Scientist: The target is a bacterial protein containing a peptidase A2 domain. Where does our 88-residue minibinder sit on it?

Colleague: Along a lysine-rich strand and against a neighboring helix, with loops on either side. The structures and binding effects here are all computed, not measured.

Scientist: The target sequence is MKISVPFKKLGPDDIQRPWLPVTIINPHAGKKIKILGLIDTGADECALPSYYASILGHSLKSGFKKVINTGNGRTIAYSHTVKIIVGNFVIQKTLIDFMPKLSVPLLGMKSFLANFVLTIDYRRQILTLRK

The starting binder, our first incumbent, is MHYYLPLVARLDGDPPPLGNLFKRVGGETYRANLVEVDDEPRAVIRVPENTPPDRVEEVKRAVAEALAERGIEVEEVPGSLSAASLRR

Modelled complex:
């Protein structure tokens, strides 16, 4: 299985970046959201802006609370179990972080990227996920 | 407080593209995330807590107008904007 998408520019004066459409599902409520997530090999986990938790039917603060240290400060995350779909590939029951201070969905290592051989071809501006 | 406007898919059977829309209102920049919620297109607009109701309405209009310029009709779902804030 192979997924290839070109980079996208999402805002004014932004650069082309490896955005990937993914579907995030609350396996308990059955609610789902399809978003563009930024491929981020520097992130330990996938992370979503916290307002998506309620849209998915999660009570944000009932998730596992943790403090994430960044280079310039600390931030709070609440982890919830989700299912992730990309193309025909399904990641069952994985934890992702919902973060009040995050504005960009991030597709990180443990909950997502570790399932694939990732290729980022910056010269051709194409991202590829292969199983 | 988080608000969203429902998007109705229009013409040619194509859903609106996923992405972001930025609008300046009253010197502030607001972001609408273009997503699908349960397979329905939605614009999810984050406004700061304590944003005045008049400003919220201005932001909703600005987003709806920007989407209309792209040929995307927006129909507000009754109660949906306040429902997002009430889930607190």
């Amino acid at each position: 299985m192979k997924i290839s998408v070109p980079f996208k520019k999402l805002g004014p004066d932004d650069i082309q970046r490896p955005w990937l459409p993914v579907t995030i599902i609350n396996p308990h409520a059955g609610k789902k959201i399809k978003i563009l997530g930024l491929i981020d090999t520097g992130a330990d986990e996938c992370a979503l802006p916290s307002y998506y938790a309620s849209i998915l039917g999660h009570s944000l603060k009932s998730g596992f609370k943790k403090v994430i240290n960044t280079g310039n400060g600390r931030t709070i995350a609440y982890s919830h179990t989700v299912k992730i779909i990309v193309g025909n590939f399904v990641i069952q029951k994985t934890l992702i972080d919902f973060m009040p201070k995050l504005s960009v969905p991030l597709l990180g290592m443990k909950s997502f990227l570790a399932n694939f051989v990732l290729t980022i071809d910056y010269r051709r501006q194409i991202l590829t996920l292969r199983k | 407080m988080h608000y969203y406007l429902p998007l109705v898919a229009r013409l040619d059977g194509d859903p609106p593209p996923l992405g972001n829309l930025f609008k300046r209102v009253g010197g502030e920049t607001y972001r609408a995330n273009l997503v699908e919620v349960d397979d329905e297109p939605r614009a999810v607009i984050r406004v700061p807590e304590n944003t005045p109701p008049d400003r919220v309405e201005e932001v909703k209009r600005a987003v709806a107008e920007a989407l209309a310029e792209r040929g995307i009709e927006v129909e507000e779902v009754p109660g949906s904007l306040s429902a997002a804030s009430l889930r607190r």

The first trial is Glu36 to Ala. This binder strand residue rests against target Lys34 and shares a backbone hydrogen bond with it. Should I prioritize the replacement?

Colleague: No, predicted binding falls. Alanine keeps the backbone bond but loses the side-chain contact, suggesting that strand pairing is only part of this position's contribution.

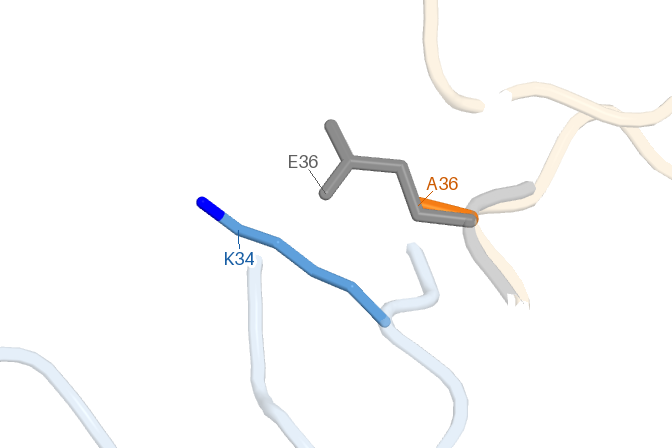
Glu36 to Ala beside target Lys34, with the old side chain gray, the new one orange and the target blue. The close-ups each come from a single predicted structure, whose polar contacts are dashed; the description keeps to bonds found in a majority of the models.

Scientist: Asn33 to Leu comes with Asp39 to Gln. The asparagine hydrogen-bonds to target Tyr51, and the aspartate forms a salt bridge with target Lys32. Does this variant retain less affinity?

Colleague: Yes, far less is predicted, and no reliable placement emerges. Leucine's side chain cannot hydrogen-bond and glutamine has no charge, so either could be responsible.

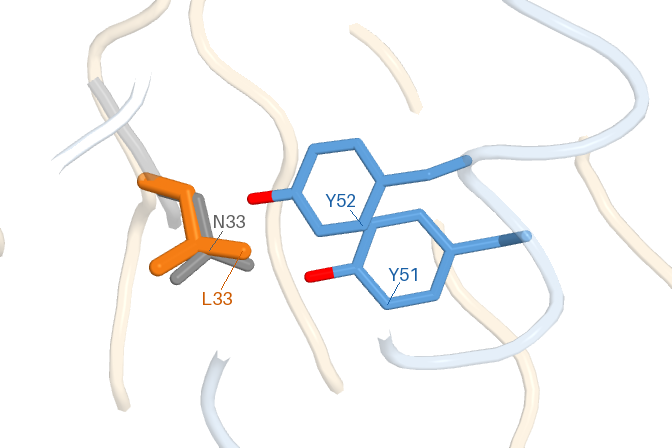
Asn33 to Leu near target Tyr51 and Tyr52.

Scientist: Take Phe22 to Tyr with Arg31 to Gln. Phe22 lies against target Gly11 and Pro12, while Arg31 hydrogen-bonds to the backbone of target Ser103. Is the variant at least as good as the incumbent?

Colleague: It roughly matches it in predicted binding, so the incumbent stays. The tyrosine only grazes target Leu10, and the glutamine grazes Ser103. New contacts from the binder's tail to the target helix region may compensate.

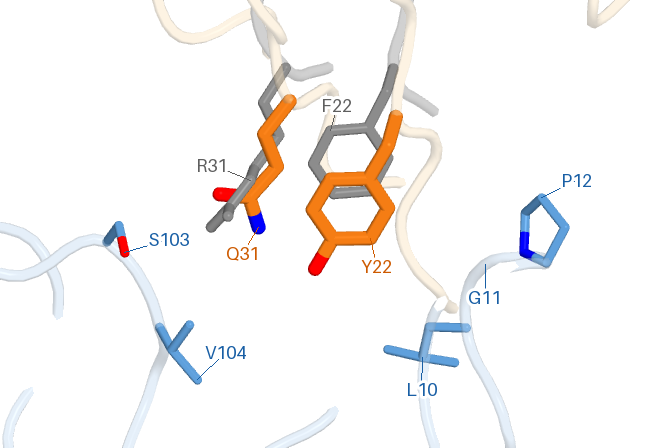
Phe22 to Tyr and Arg31 to Gln, with target Leu10, Gly11, Pro12 and Ser103.

Scientist: Binder Leu18, in a loop, nestles against target Pro21, Lys34, Ile35 and Leu36. Is Leu18 to Asp likely to gain or lose affinity?

Colleague: It is predicted to lose a great deal, and its position on the target becomes uncertain. Burying a carboxylate against this largely nonpolar patch probably costs too much in lost hydration.

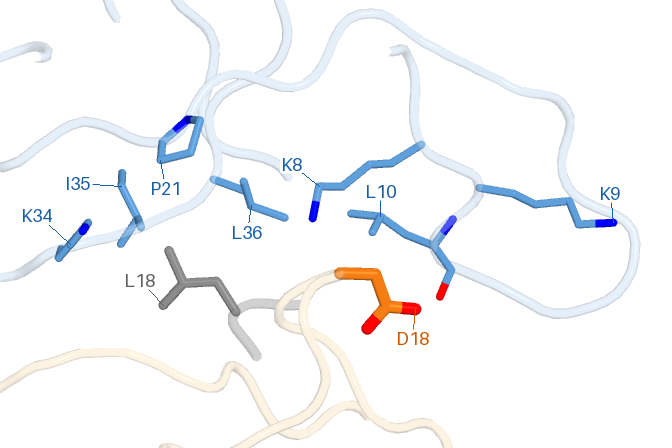
Leu18 to Asp, overlaid on the earlier pose, with target Pro21, Lys34, Ile35 and Leu36.

Scientist: Now Gly19 to Leu with Asp38 to Glu. Gly19 brushes target Leu10 and Leu36. Asp38 forms a salt bridge with target Lys31 and hydrogen bonds with the Lys32 backbone. Which way does affinity go?

Colleague: Down, in the prediction, with no dependable pose. Leucine might crowd the glycine's space, or the longer acid might fit less well.

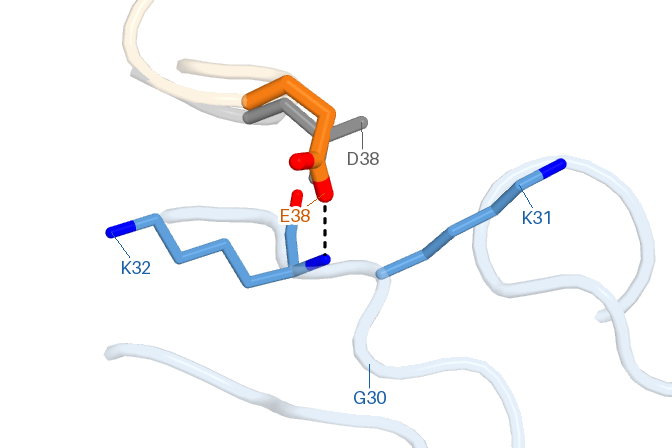
Asp38 to Glu beside target Gly30, Lys31 and Lys32.

Scientist: Should I prioritize Leu18 to Val with Val37 to Asn? Leu18 covers that nonpolar patch, and Val37 touches target Ile33 and Ile55.

Colleague: No, predicted binding drops sharply and the placement is unresolved. Valine has less reach than leucine, and asparagine puts a polar group against isoleucines. Either could weaken the hydrophobic contact.

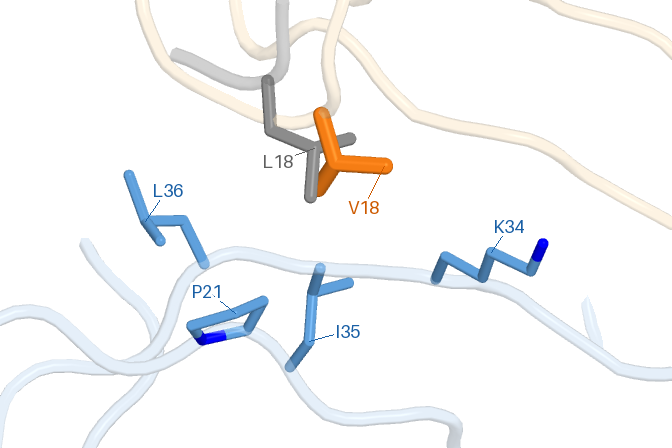
Leu18 to Val, with target Pro21, Lys34, Ile35 and Leu36.

Scientist: Binder His2, on the first strand, leans on target Tyr51. Does His2 to Leu retain less affinity?

Colleague: No, it is predicted to hold much more, and it becomes the incumbent. Leucine makes no consistent target contact, so its contacts don't explain the gain. It may favor the binder's own strand or let neighbors settle better.

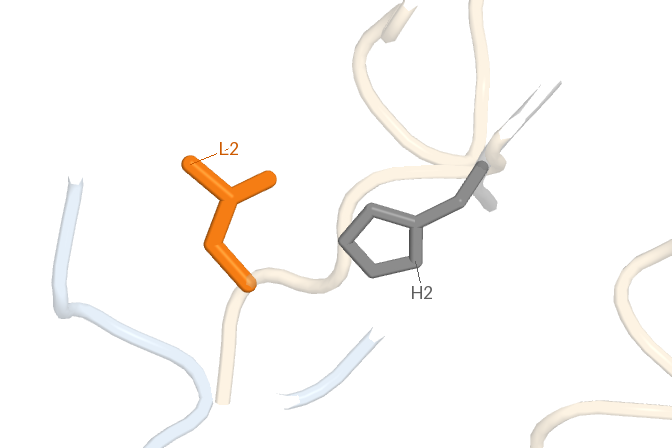
His2 to Leu, with the old binder overlaid on the new pose and no target residue near enough to draw.

Scientist: On that background, consider Tyr3 to Phe with Leu18 to Trp. Tyr3 rests on target Pro100, and Leu18 on target Lys34 and Leu36. Does this match the incumbent?

Colleague: No, it falls far short in the prediction, without a trustworthy pose. Tryptophan may be too bulky for the patch, though the missing tyrosine hydroxyl could also matter.

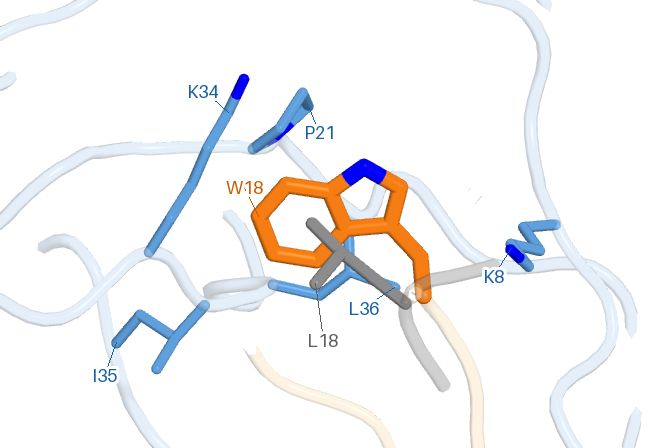
Leu18 to Trp, with target Lys8, Pro21, Lys34, Ile35 and Leu36.

Scientist: Assess Asn33 to Ser with Asp39 to Pro. Asn33 now hydrogen-bonds to target Tyr51 and Tyr52, and Asp39 still pairs with target Lys32.

Colleague: A large loss of affinity is expected, and no clear binding arrangement appears. Serine may be too short to reach both tyrosines, while proline removes the charge and constrains the loop.

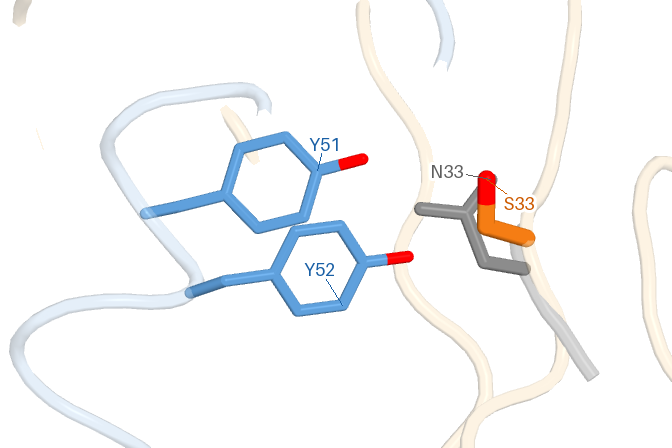
Asn33 to Ser near target Tyr51 and Tyr52.

Scientist: What about Leu2 to Trp with Asp38 to Glu? Leu2 has no regular target partner, and Asp38 hydrogen-bonds to the backbone of target Lys32. Gain or loss?

Colleague: A large predicted loss. Tryptophan reaches target Tyr51, and glutamate keeps the backbone bonds while touching target Lys31. But the binder shifts, losing contacts with target Leu36 and Ile55. A ring at position 2 may disturb the fit, although both trials containing Glu38 also fare poorly.

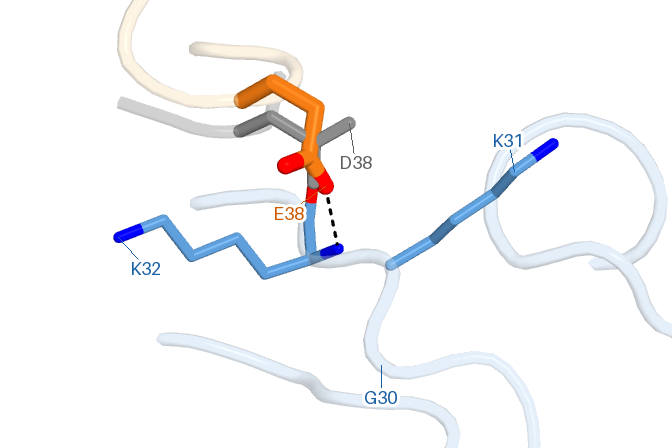
Asp38 to Glu, with target Gly30, Lys31 and Lys32.

Scientist: Should I prioritize Glu36 to Lys? The glutamate still meets target Lys34 through backbone and side chain.

Colleague: No, predicted binding falls steeply. As with alanine, the backbone bond survives and the side-chain contact goes. A positive charge facing a lysine-rich strand probably adds repulsion.

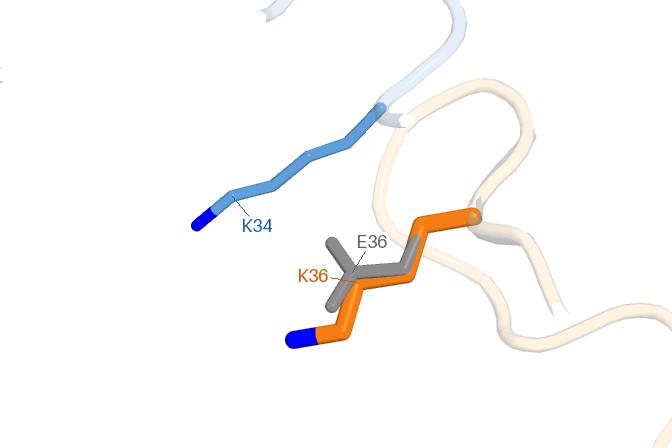
Glu36 to Lys beside target Lys34.

Scientist: Met1 to Trp is paired with Leu86 to Trp. Met1 touches target Ile76 and Pro100, and Leu86, in a binder helix, touches target Tyr51. Does the variant retain less affinity?

Colleague: Yes, much less, as modelled. Neither tryptophan keeps a stable target contact. The rigid rings may not fit where the slimmer chains do, but their effects can't be separated.

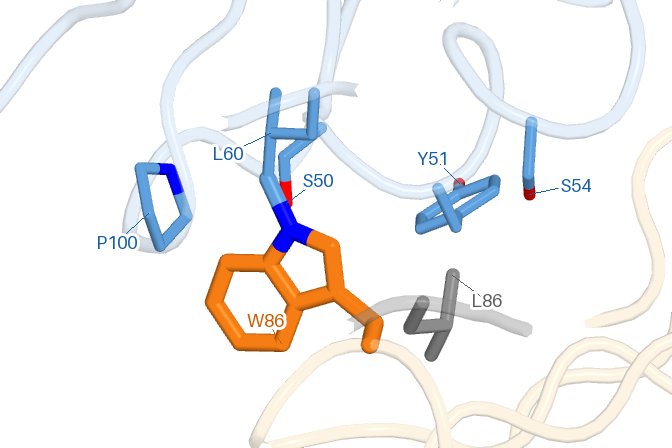
Leu86 to Trp, with target Ser50, Tyr51, Ser54, Leu60 and Pro100.

Scientist: Consider Pro17 to Glu with Val37 to Ile. The loop proline has no lasting target contact, and the valine sits against target Ile55. Is this at least as good as the incumbent?

Colleague: Yes, it surpasses it in predicted binding and takes its place. Glu17 forms a salt bridge with target Lys8, and Ile37 keeps the Ile55 contact with a slightly larger nonpolar group. Both plausibly help, but neither is tested alone.

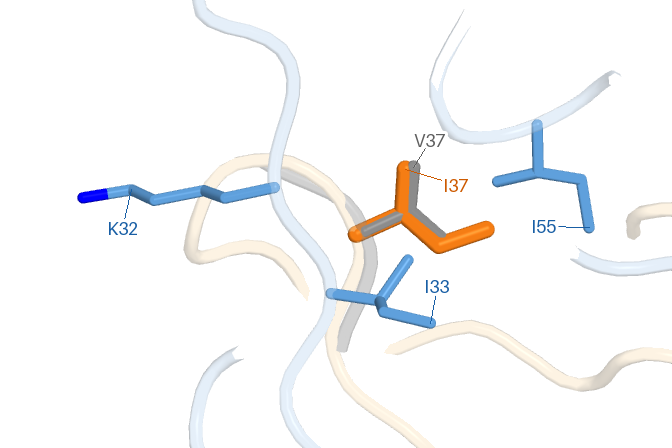
Val37 to Ile, with target Lys32, Ile33 and Ile55.

Scientist: Assess Met1 to Ala with Leu18 to His. Met1 now lies on target Pro100 and Lys101, and Leu18 on target Lys34, Ile35 and Leu36.

Colleague: It is predicted to lose much of its affinity. Alanine makes no sustained contact, and histidine keeps Lys34 and Leu36 but loses Ile35. A polar ring probably suits the patch poorly, though shortening Met1 may contribute.

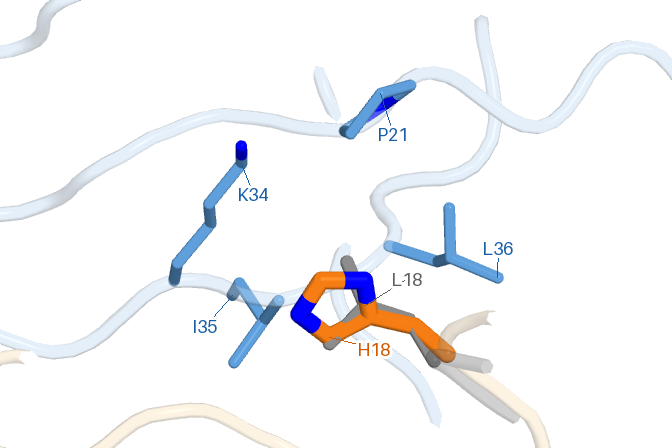
Leu18 to His, with target Pro21, Lys34, Ile35 and Leu36.

Scientist: Does Asp39 to Ser gain or lose affinity? The aspartate has its salt bridge with target Lys32.

Colleague: Neither, by the prediction, so the incumbent stays. Serine hydrogen-bonds to the same lysine, so the charge seems dispensable. That casts suspicion on the Asn33 replacements in the earlier pairs, although glutamine and proline at 39 may have their own costs.

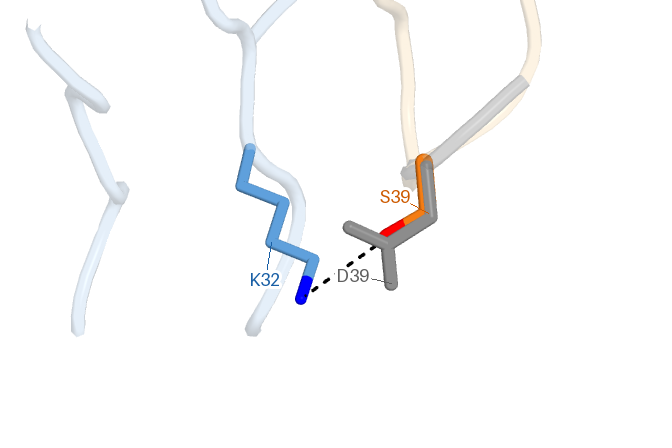
Asp39 to Ser beside target Lys32.

Scientist: Arg88 ends the binder chain and has no settled target contact. Should I prioritize Arg88 to Asp?

Colleague: There's no particular reason to, as predicted binding is about the same. Aspartate only skims target Ser59 and Lys61, probably too loosely for the charge reversal to matter.

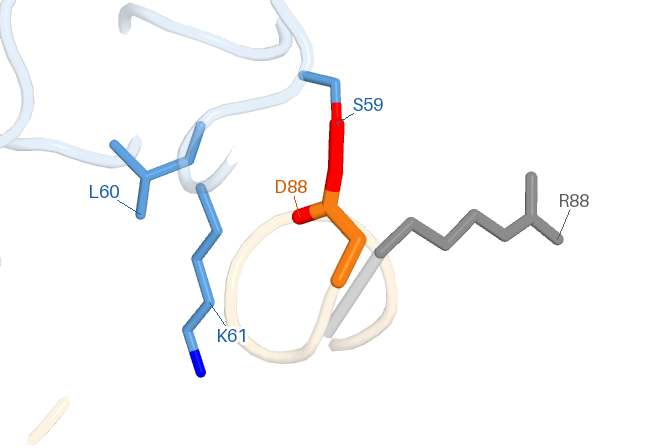
Arg88 to Asp near target Ser59, Leu60 and Lys61.

Scientist: Binder Arg46, on a strand, lies against target Tyr51. Does Arg46 to His retain less affinity?

Colleague: Yes, less is predicted. Histidine touches target Pro49 and Ser103 instead, and binder Tyr3 and Pro6 lose contacts while Tyr4 and Val8 gain some. Arginine's long, charged side chain probably suits the tyrosine ring better.

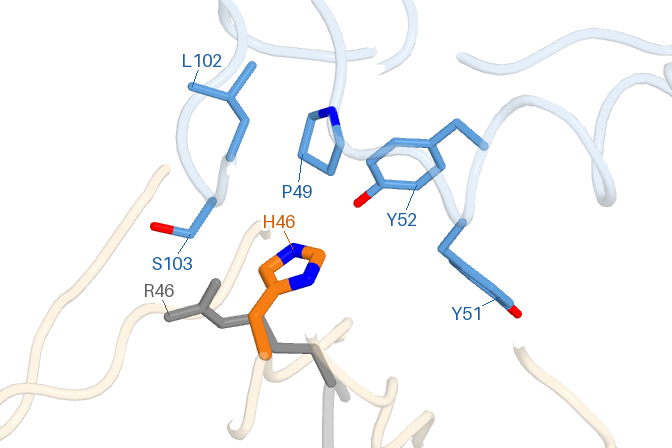
Arg46 to His, with target Pro49, Tyr51, Tyr52 and Ser103.

Scientist: Which design is best overall?

Colleague: The one carrying His2 to Leu, Pro17 to Glu and Val37 to Ile. Its predicted binding is far better than the start's, with a confidently modelled interface.

Its sequence is MLYYLPLVARLDGDPPELGNLFKRVGGETYRANLVEIDDEPRAVIRVPENTPPDRVEEVKRAVAEALAERGIEVEEVPGSLSAASLRR

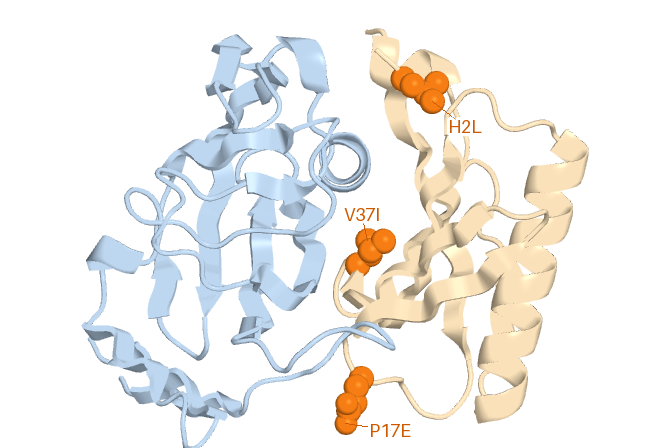
The final complex, with the target pale blue, the binder pale orange and side chains that differ from the start as orange spheres.

Scientist: So what does this target want from a binder?

Colleague: The predictions favor backbone pairing through binder positions 36 and 38 with target Lys34 and Lys32, and acidic side chains along that lysine-rich edge, especially Glu36. Position 39 can be neutral and polar. They favor leucine at binder 18 on the patch around target Leu36. The pairing of Glu17, facing target Lys8, with Ile37, against target Ile55, also helps in the model.

Around target Tyr51, they favor keeping binder Arg46 and probably the hydrogen-bonding Asn33, with leucine at position 2 even though it makes no consistent contact. They argue against aspartate at 18, alanine or lysine at 36, and histidine at 46. Tryptophan at 1, 2, 18 or 86 also looks risky, though each appears only alongside another replacement.